# Side-chain replacements in a nanobody designed against a Cytophagales DUF2007 protein

The starting design is a nanobody (VHH) modelled against one helix and the C-terminal tail of its target, a DUF2007 domain-containing protein from Cytophagales. All structures and binding effects below, however reasonable they appear, are computed rather than measured.

Target: MGNWVTVFKEKDRMRAELLKNELENNNIETVILDKVDHNYPVLGIVEIKVLESQKTLAEQIINDFRIDD

Starting nanobody: QVQLVESGGGLVQAGGSLRLSCAASGRTFSLIVTGWFRQAPGKEREFVAAIRIRSGKTYYADSVKGRFTISRDNAKNTVYLQMNSLKPEDTAVYYCAALAPSGGSNPNTYIEYWGQGTQVTVSS

In silico complex, binder last:
């Protein structure tokens, strides 16, 4: 039984979704928590959460991820 | 700085096809990713597909793999979503979104642009 931990905070939903896809391709179950302020969306934060047992692997994948080719 | 305008939505029967367009204008040279999200009434916005501008690498949500294809026409600054084998579950407002570097002192910051959305309705 593991806790969900935040491994990445991002304001950009697109970047978060690409990271989620990369994590899931590595068999890391991933949850995006979208804390978007409906009145002021620019102030929202998107959090990427994984199980604590997979935190280290998730952080490696995130650190190696490059969005601009 | 960048404006995104979606088009191509409409009413279509299940099993049919539609092609959505996302035309970008302004400082489009800075765009690094463009893609699509959708939102059905009473549901949270969900990712559909994205394409990296330079490499052309594509990403798809599991629910649309094999049915939807994202592509880009560099000359027109336009990204397309070809939607085939449409199902009633695909009914939603489709939003184009794009990402560009912010150009500030922090190299890991981005600006995310959104279109106004286009309605896709799939009847059974």

Residues are numbered sequentially along each chain, without an antibody numbering scheme. The target helix presents R13, M14, R15, E17, L18 and N21, which meet nanobody framework residues F37 and F47 and side chains from all three CDRs. CDR1 and CDR2 also reach the tail at R66 to D69, while framework R45 forms a salt bridge with target D34. Each variant is built on, and compared with, the parent sequence, meaning the best design up to that point.

(1) G35V+R52N+Y110Q is predicted to be severely damaging. In the parent, CDR1 G35 grazes target M14, CDR2 R52 grips the tail through hydrogen bonds and a D69 salt bridge, and CDR3 Y110 lies against target R15 and I67. The variant has no reliable pose, so added bulk at 35 cannot be separated from the shorter side chains at 52 and 110.

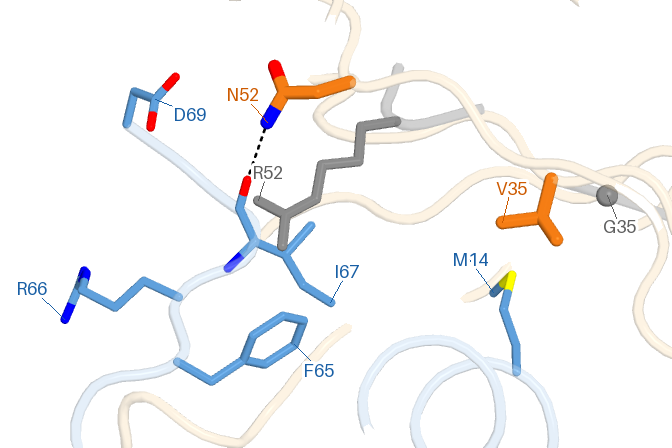
R52N and G35V near target M14, R66, I67 and D69, with old side chains in gray, new ones in orange and target residues in blue. Each close-up shows one of several predicted models, with close polar atoms joined by dashes; some don't hold up in repeat predictions, and the text doesn't count them.

(2) R52P+S55K+Y59F, all in CDR2, scores far below the parent. Proline cannot supply the hydrogen bonds of R52, lysine lengthens a side chain that only brushes target D69, and phenylalanine removes the hydroxyl from a ring resting on target L18 and N21. No dependable complex emerges to show which matters.

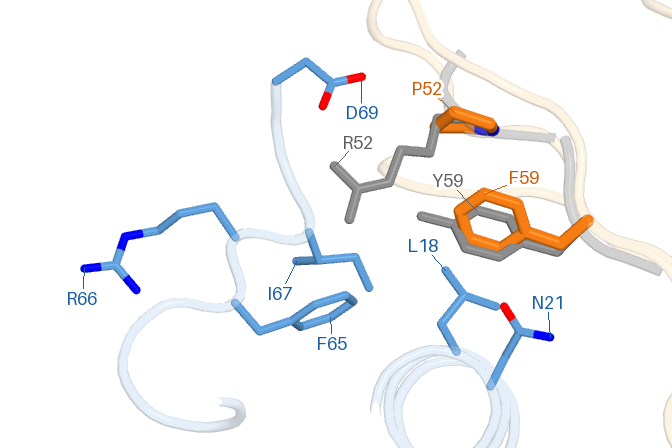
Y59F and R52P, overlaid on the parent's pose, with target L18, N21, I67 and D69.

(3) R52L+E112T is predicted to be tolerated, and the parent is retained. L52 keeps contact with target I67 but gives up the salt bridge and hydrogen bonds. In CDR3, E112 hydrogen-bonds to the backbone of target R13 and M14 while sitting near the like-charged D12; T112 bonds to D12 instead. Nanobody Y60 also gains a backbone hydrogen bond to target N21. Losses and gains may cancel, but a charge at 52 appears dispensable in this combination.

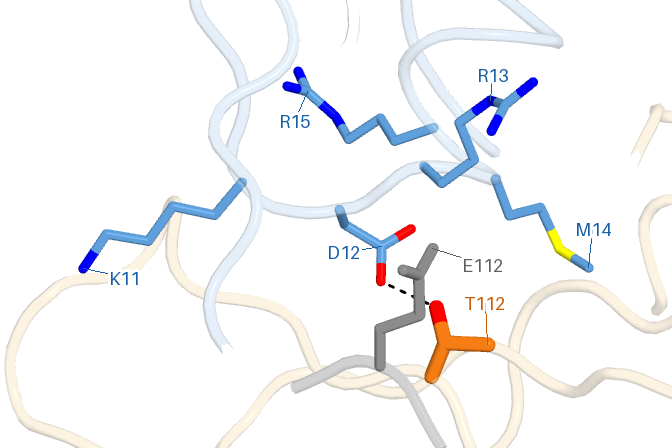
E112T beside target D12, R13 and M14.

(4) L99Y underperforms in silico. The CDR3 leucine sits against target D12 and R15 at the start of the helix. A rigid aromatic ring may fit poorly there, although the variant's placement is too uncertain to confirm this.

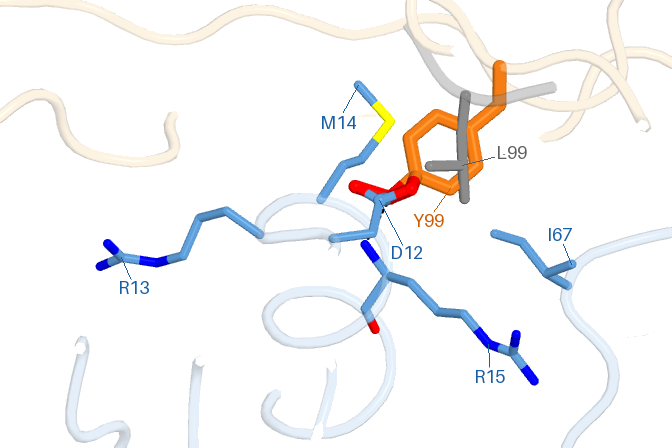
L99Y with target D12, M14, R15 and I67.

(5) R52P+Y110L is predicted to diminish binding sharply. The replacements remove the arginine that holds the tail and the CDR3 ring that covers target R15 and I67, and no credible pose remains. Both variants containing P52 fare badly, perhaps because proline constrains the CDR2 backbone, but neither isolates it.

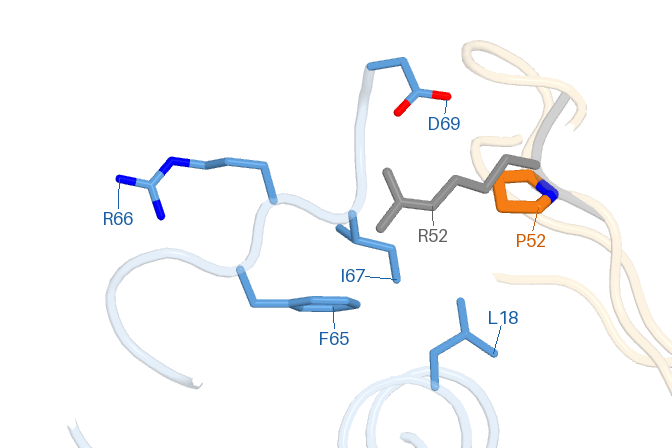
R52P, superimposed on the parent's pose, near target F65, R66, I67 and D69.

(6) R52K outperforms the parent in silico and is carried forward. Lysine keeps the hydrogen bond to the target R66 backbone and rests against I67 and D69, although the I67 hydrogen bond and D69 salt bridge are absent from this model. Nanobody L99 now reaches I67 too. The slimmer cation may let the tail settle more closely, an advantage that polar contacts alone would not explain.

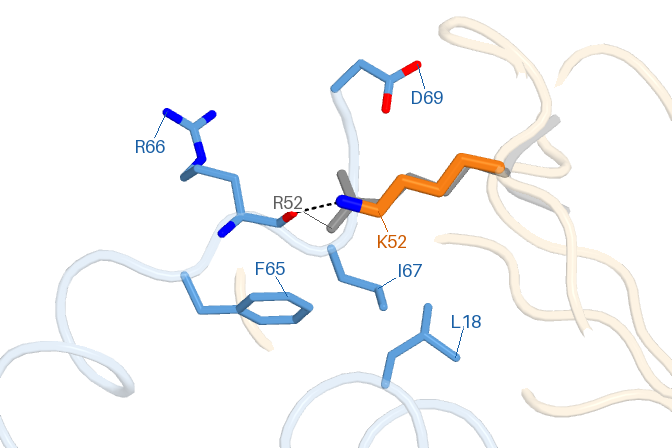
R52K alongside target R66, I67 and D69.

(7) V33M+S55D scores well below the new parent. CDR1 V33 nestles among target M14, L18 and I67, and CDR2 S55 now hydrogen-bonds to target D69. Methionine could crowd the hydrophobic patch and aspartate could repel the acidic tail; without a trustworthy pose, either is possible.

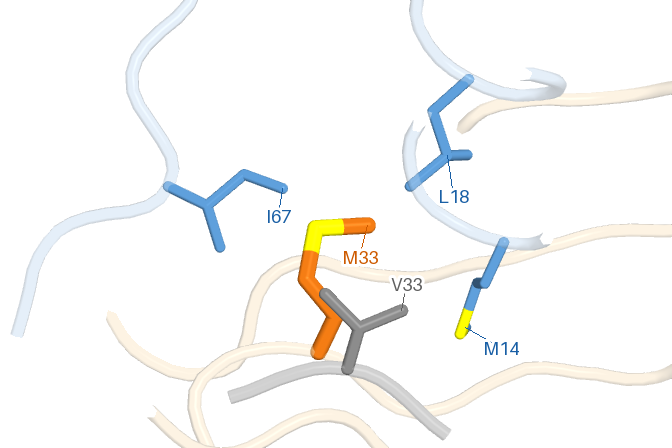
V33M among target M14, L18 and I67.

(8) E112S is predicted to be neutral and is not adopted. Serine removes the like-charge pairing with target D12 and hydrogen-bonds to it, but loses the bonds to the R13 and M14 backbone. As with threonine in variant 3, this looks like an even exchange.

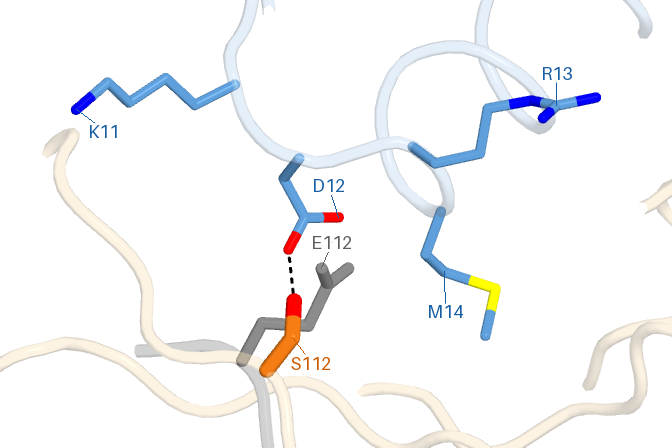
E112S next to target D12, R13 and M14.

(9) V33L+A97V is predicted to be advantageous and becomes the parent sequence. L33 still touches target M14 and L18, though no longer I67. At the base of CDR3, A97 hardly reaches M14, whereas V97 sits firmly against it. Fuller burial of the methionine is a plausible explanation, but the replacements are not tested separately.

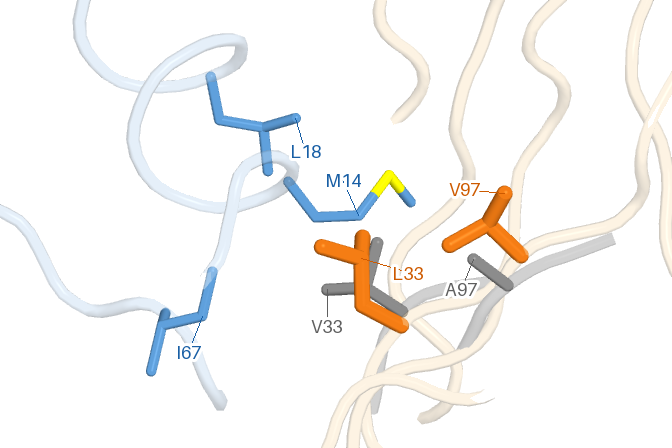
V33L and A97V around target M14, L18 and I67.

(10) With K57L+Y59N, predicted binding falls steeply. These CDR2 replacements remove a salt bridge from K57 to target E22 and the aromatic cover over target L18 and N21. Both losses could loosen the hold on the helix, and the variant cannot be placed with confidence.

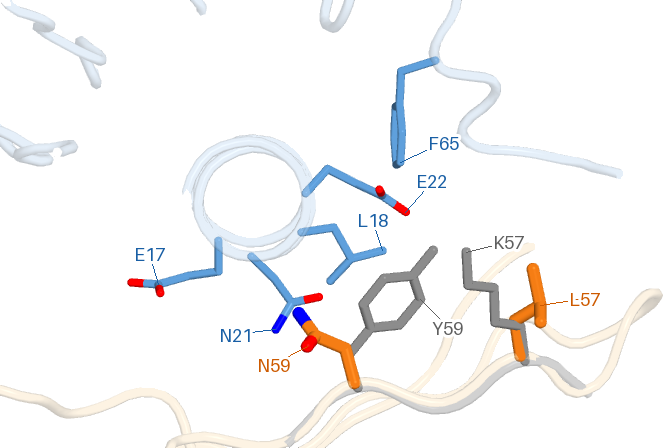
Y59N and K57L, mapped onto the parent's pose, facing target L18, N21 and E22.

(11) L99Y, now on the updated parent, is predicted to be strongly damaging. Tyrosine keeps the leucine's contact with target D12, adds a hydrogen bond to it and reaches M14. Despite further gains elsewhere, nanobody N108 loses its backbone hydrogen bond to target R15, and E112 loses its D12 contact and its bond to R13. The ring seems to gain its own contacts at the expense of the rest of CDR3.

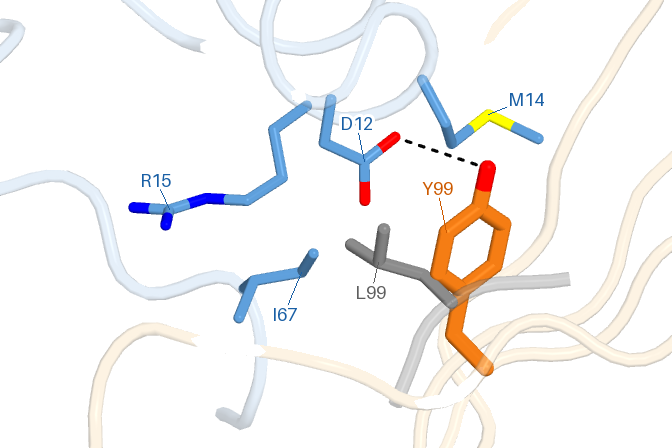
L99Y amid target D12, M14, R15 and I67.

(12) I32H+L33V+N108G scores above the parent and replaces it. In CDR1, H32 keeps contact with target D68 but leaves I67, which the restored V33 regains. CDR3 G108 preserves the backbone hydrogen bond to target R15, which needs no side chain. Nanobody A50 now meets target M14, K52 meets F65, and Y59 hydrogen-bonds to E22. The interface may be better seated overall, though no single replacement can take the credit.

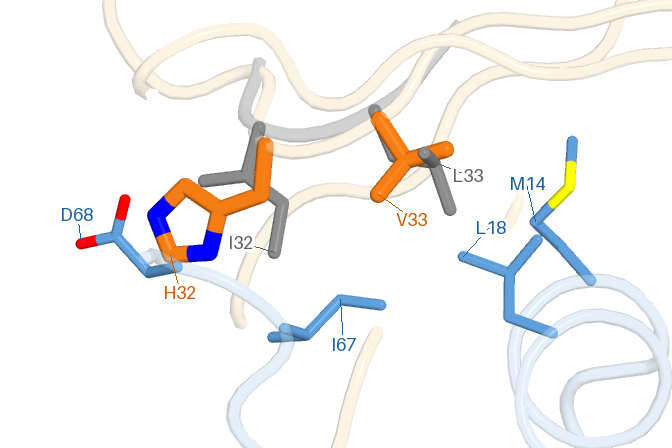
L33V and I32H with target M14, L18, I67 and D68.

(13) S55G+Y110E is predicted to diminish binding. Glycine gives up the hydrogen bonds between S55 and the target D69 backbone. E110 forms a salt bridge with target R15 but abandons the tyrosine's contact with I67. The new charge pair apparently does not offset the combined losses.

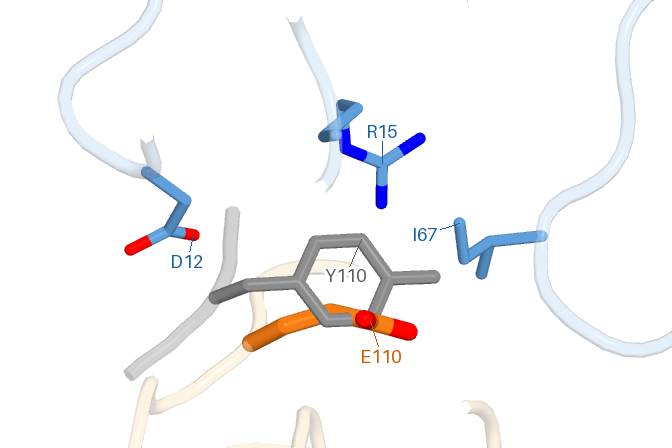
Y110E near target D12, R15 and I67.

(14) S55G+K57R+T109D underperforms the parent in silico. R57 preserves the salt bridge with target E22, and CDR3 position 109 has no persistent target contact either way. G55 again releases D69, and nanobody L99 loses target I67. Glycine at 55, shared with variant 13, is a likely contributor but is never tested alone.

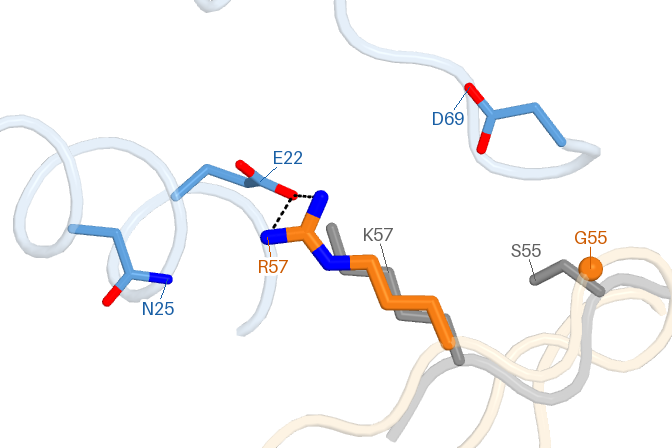
K57R and S55G with target E22, N25 and D69.

(15) L99E+G108Y falls far below the parent in silico. L99 here bridges target D12, M14 and I67; glutamate loses both hydrophobic partners and brings a negative charge next to D12. Y108 loses the backbone hydrogen bond to target R15 and makes no lasting contact. Either CDR3 replacement could account for the decline.

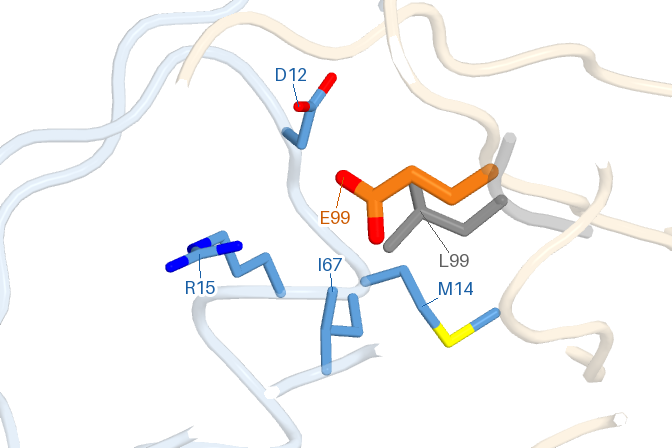
L99E beside target D12, M14 and I67.

(16) S55D is predicted to be highly damaging. Aspartate loses both of the serine's hydrogen bonds to the target D69 backbone and places a carboxylate against that acidic terminal residue. Repulsion probably compounds the lost bonds, and this replacement may be enough to explain variant 7.

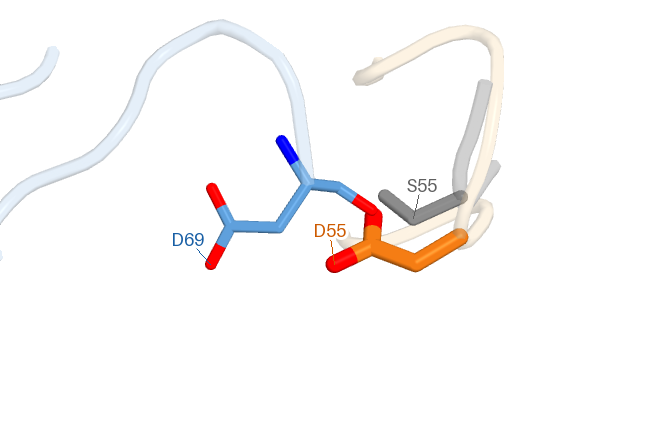
S55D opposite target D69.

The best design is variant 12, which differs from the start by I32H+R52K+A97V+N108G. It scores far above the starting nanobody in silico, with moderate confidence in the modelled interface.

Final nanobody: QVQLVESGGGLVQAGGSLRLSCAASGRTFSLHVTGWFRQAPGKEREFVAAIKIRSGKTYYADSVKGRFTISRDNAKNTVYLQMNSLKPEDTAVYYCVALAPSGGSNPGTYIEYWGQGTQVTVSS

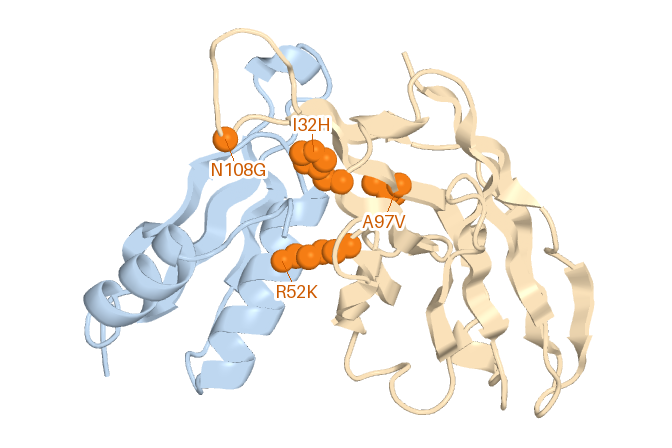
The final complex, with the target in pale blue, the nanobody in pale orange and side chains that differ from the start as orange spheres.

Against this target, the predictions favor compact hydrophobic side chains around M14, L18 and I67: valine at nanobody positions 33 and 97 and leucine at 99, flanked by the untested framework residues F37 and F47. At the acidic tail they favor lysine at 52, which pairs with D69 in the final model, and serine at 55 to hydrogen-bond with the D69 backbone. Along the helix, the best design keeps a cation at 57 for target E22, tyrosines at 59 and 110, and a backbone hydrogen bond from 108 to target R15, although these positions are varied only in combination. Position 112 accepts glutamate or a small hydroxyl side chain. The clearest replacements to avoid are tyrosine at 99 and aspartate at 55. Proline at 52, glycine at 55, glutamate at 99 and tyrosine at 108 are also disfavored, on the weaker evidence of combined variants.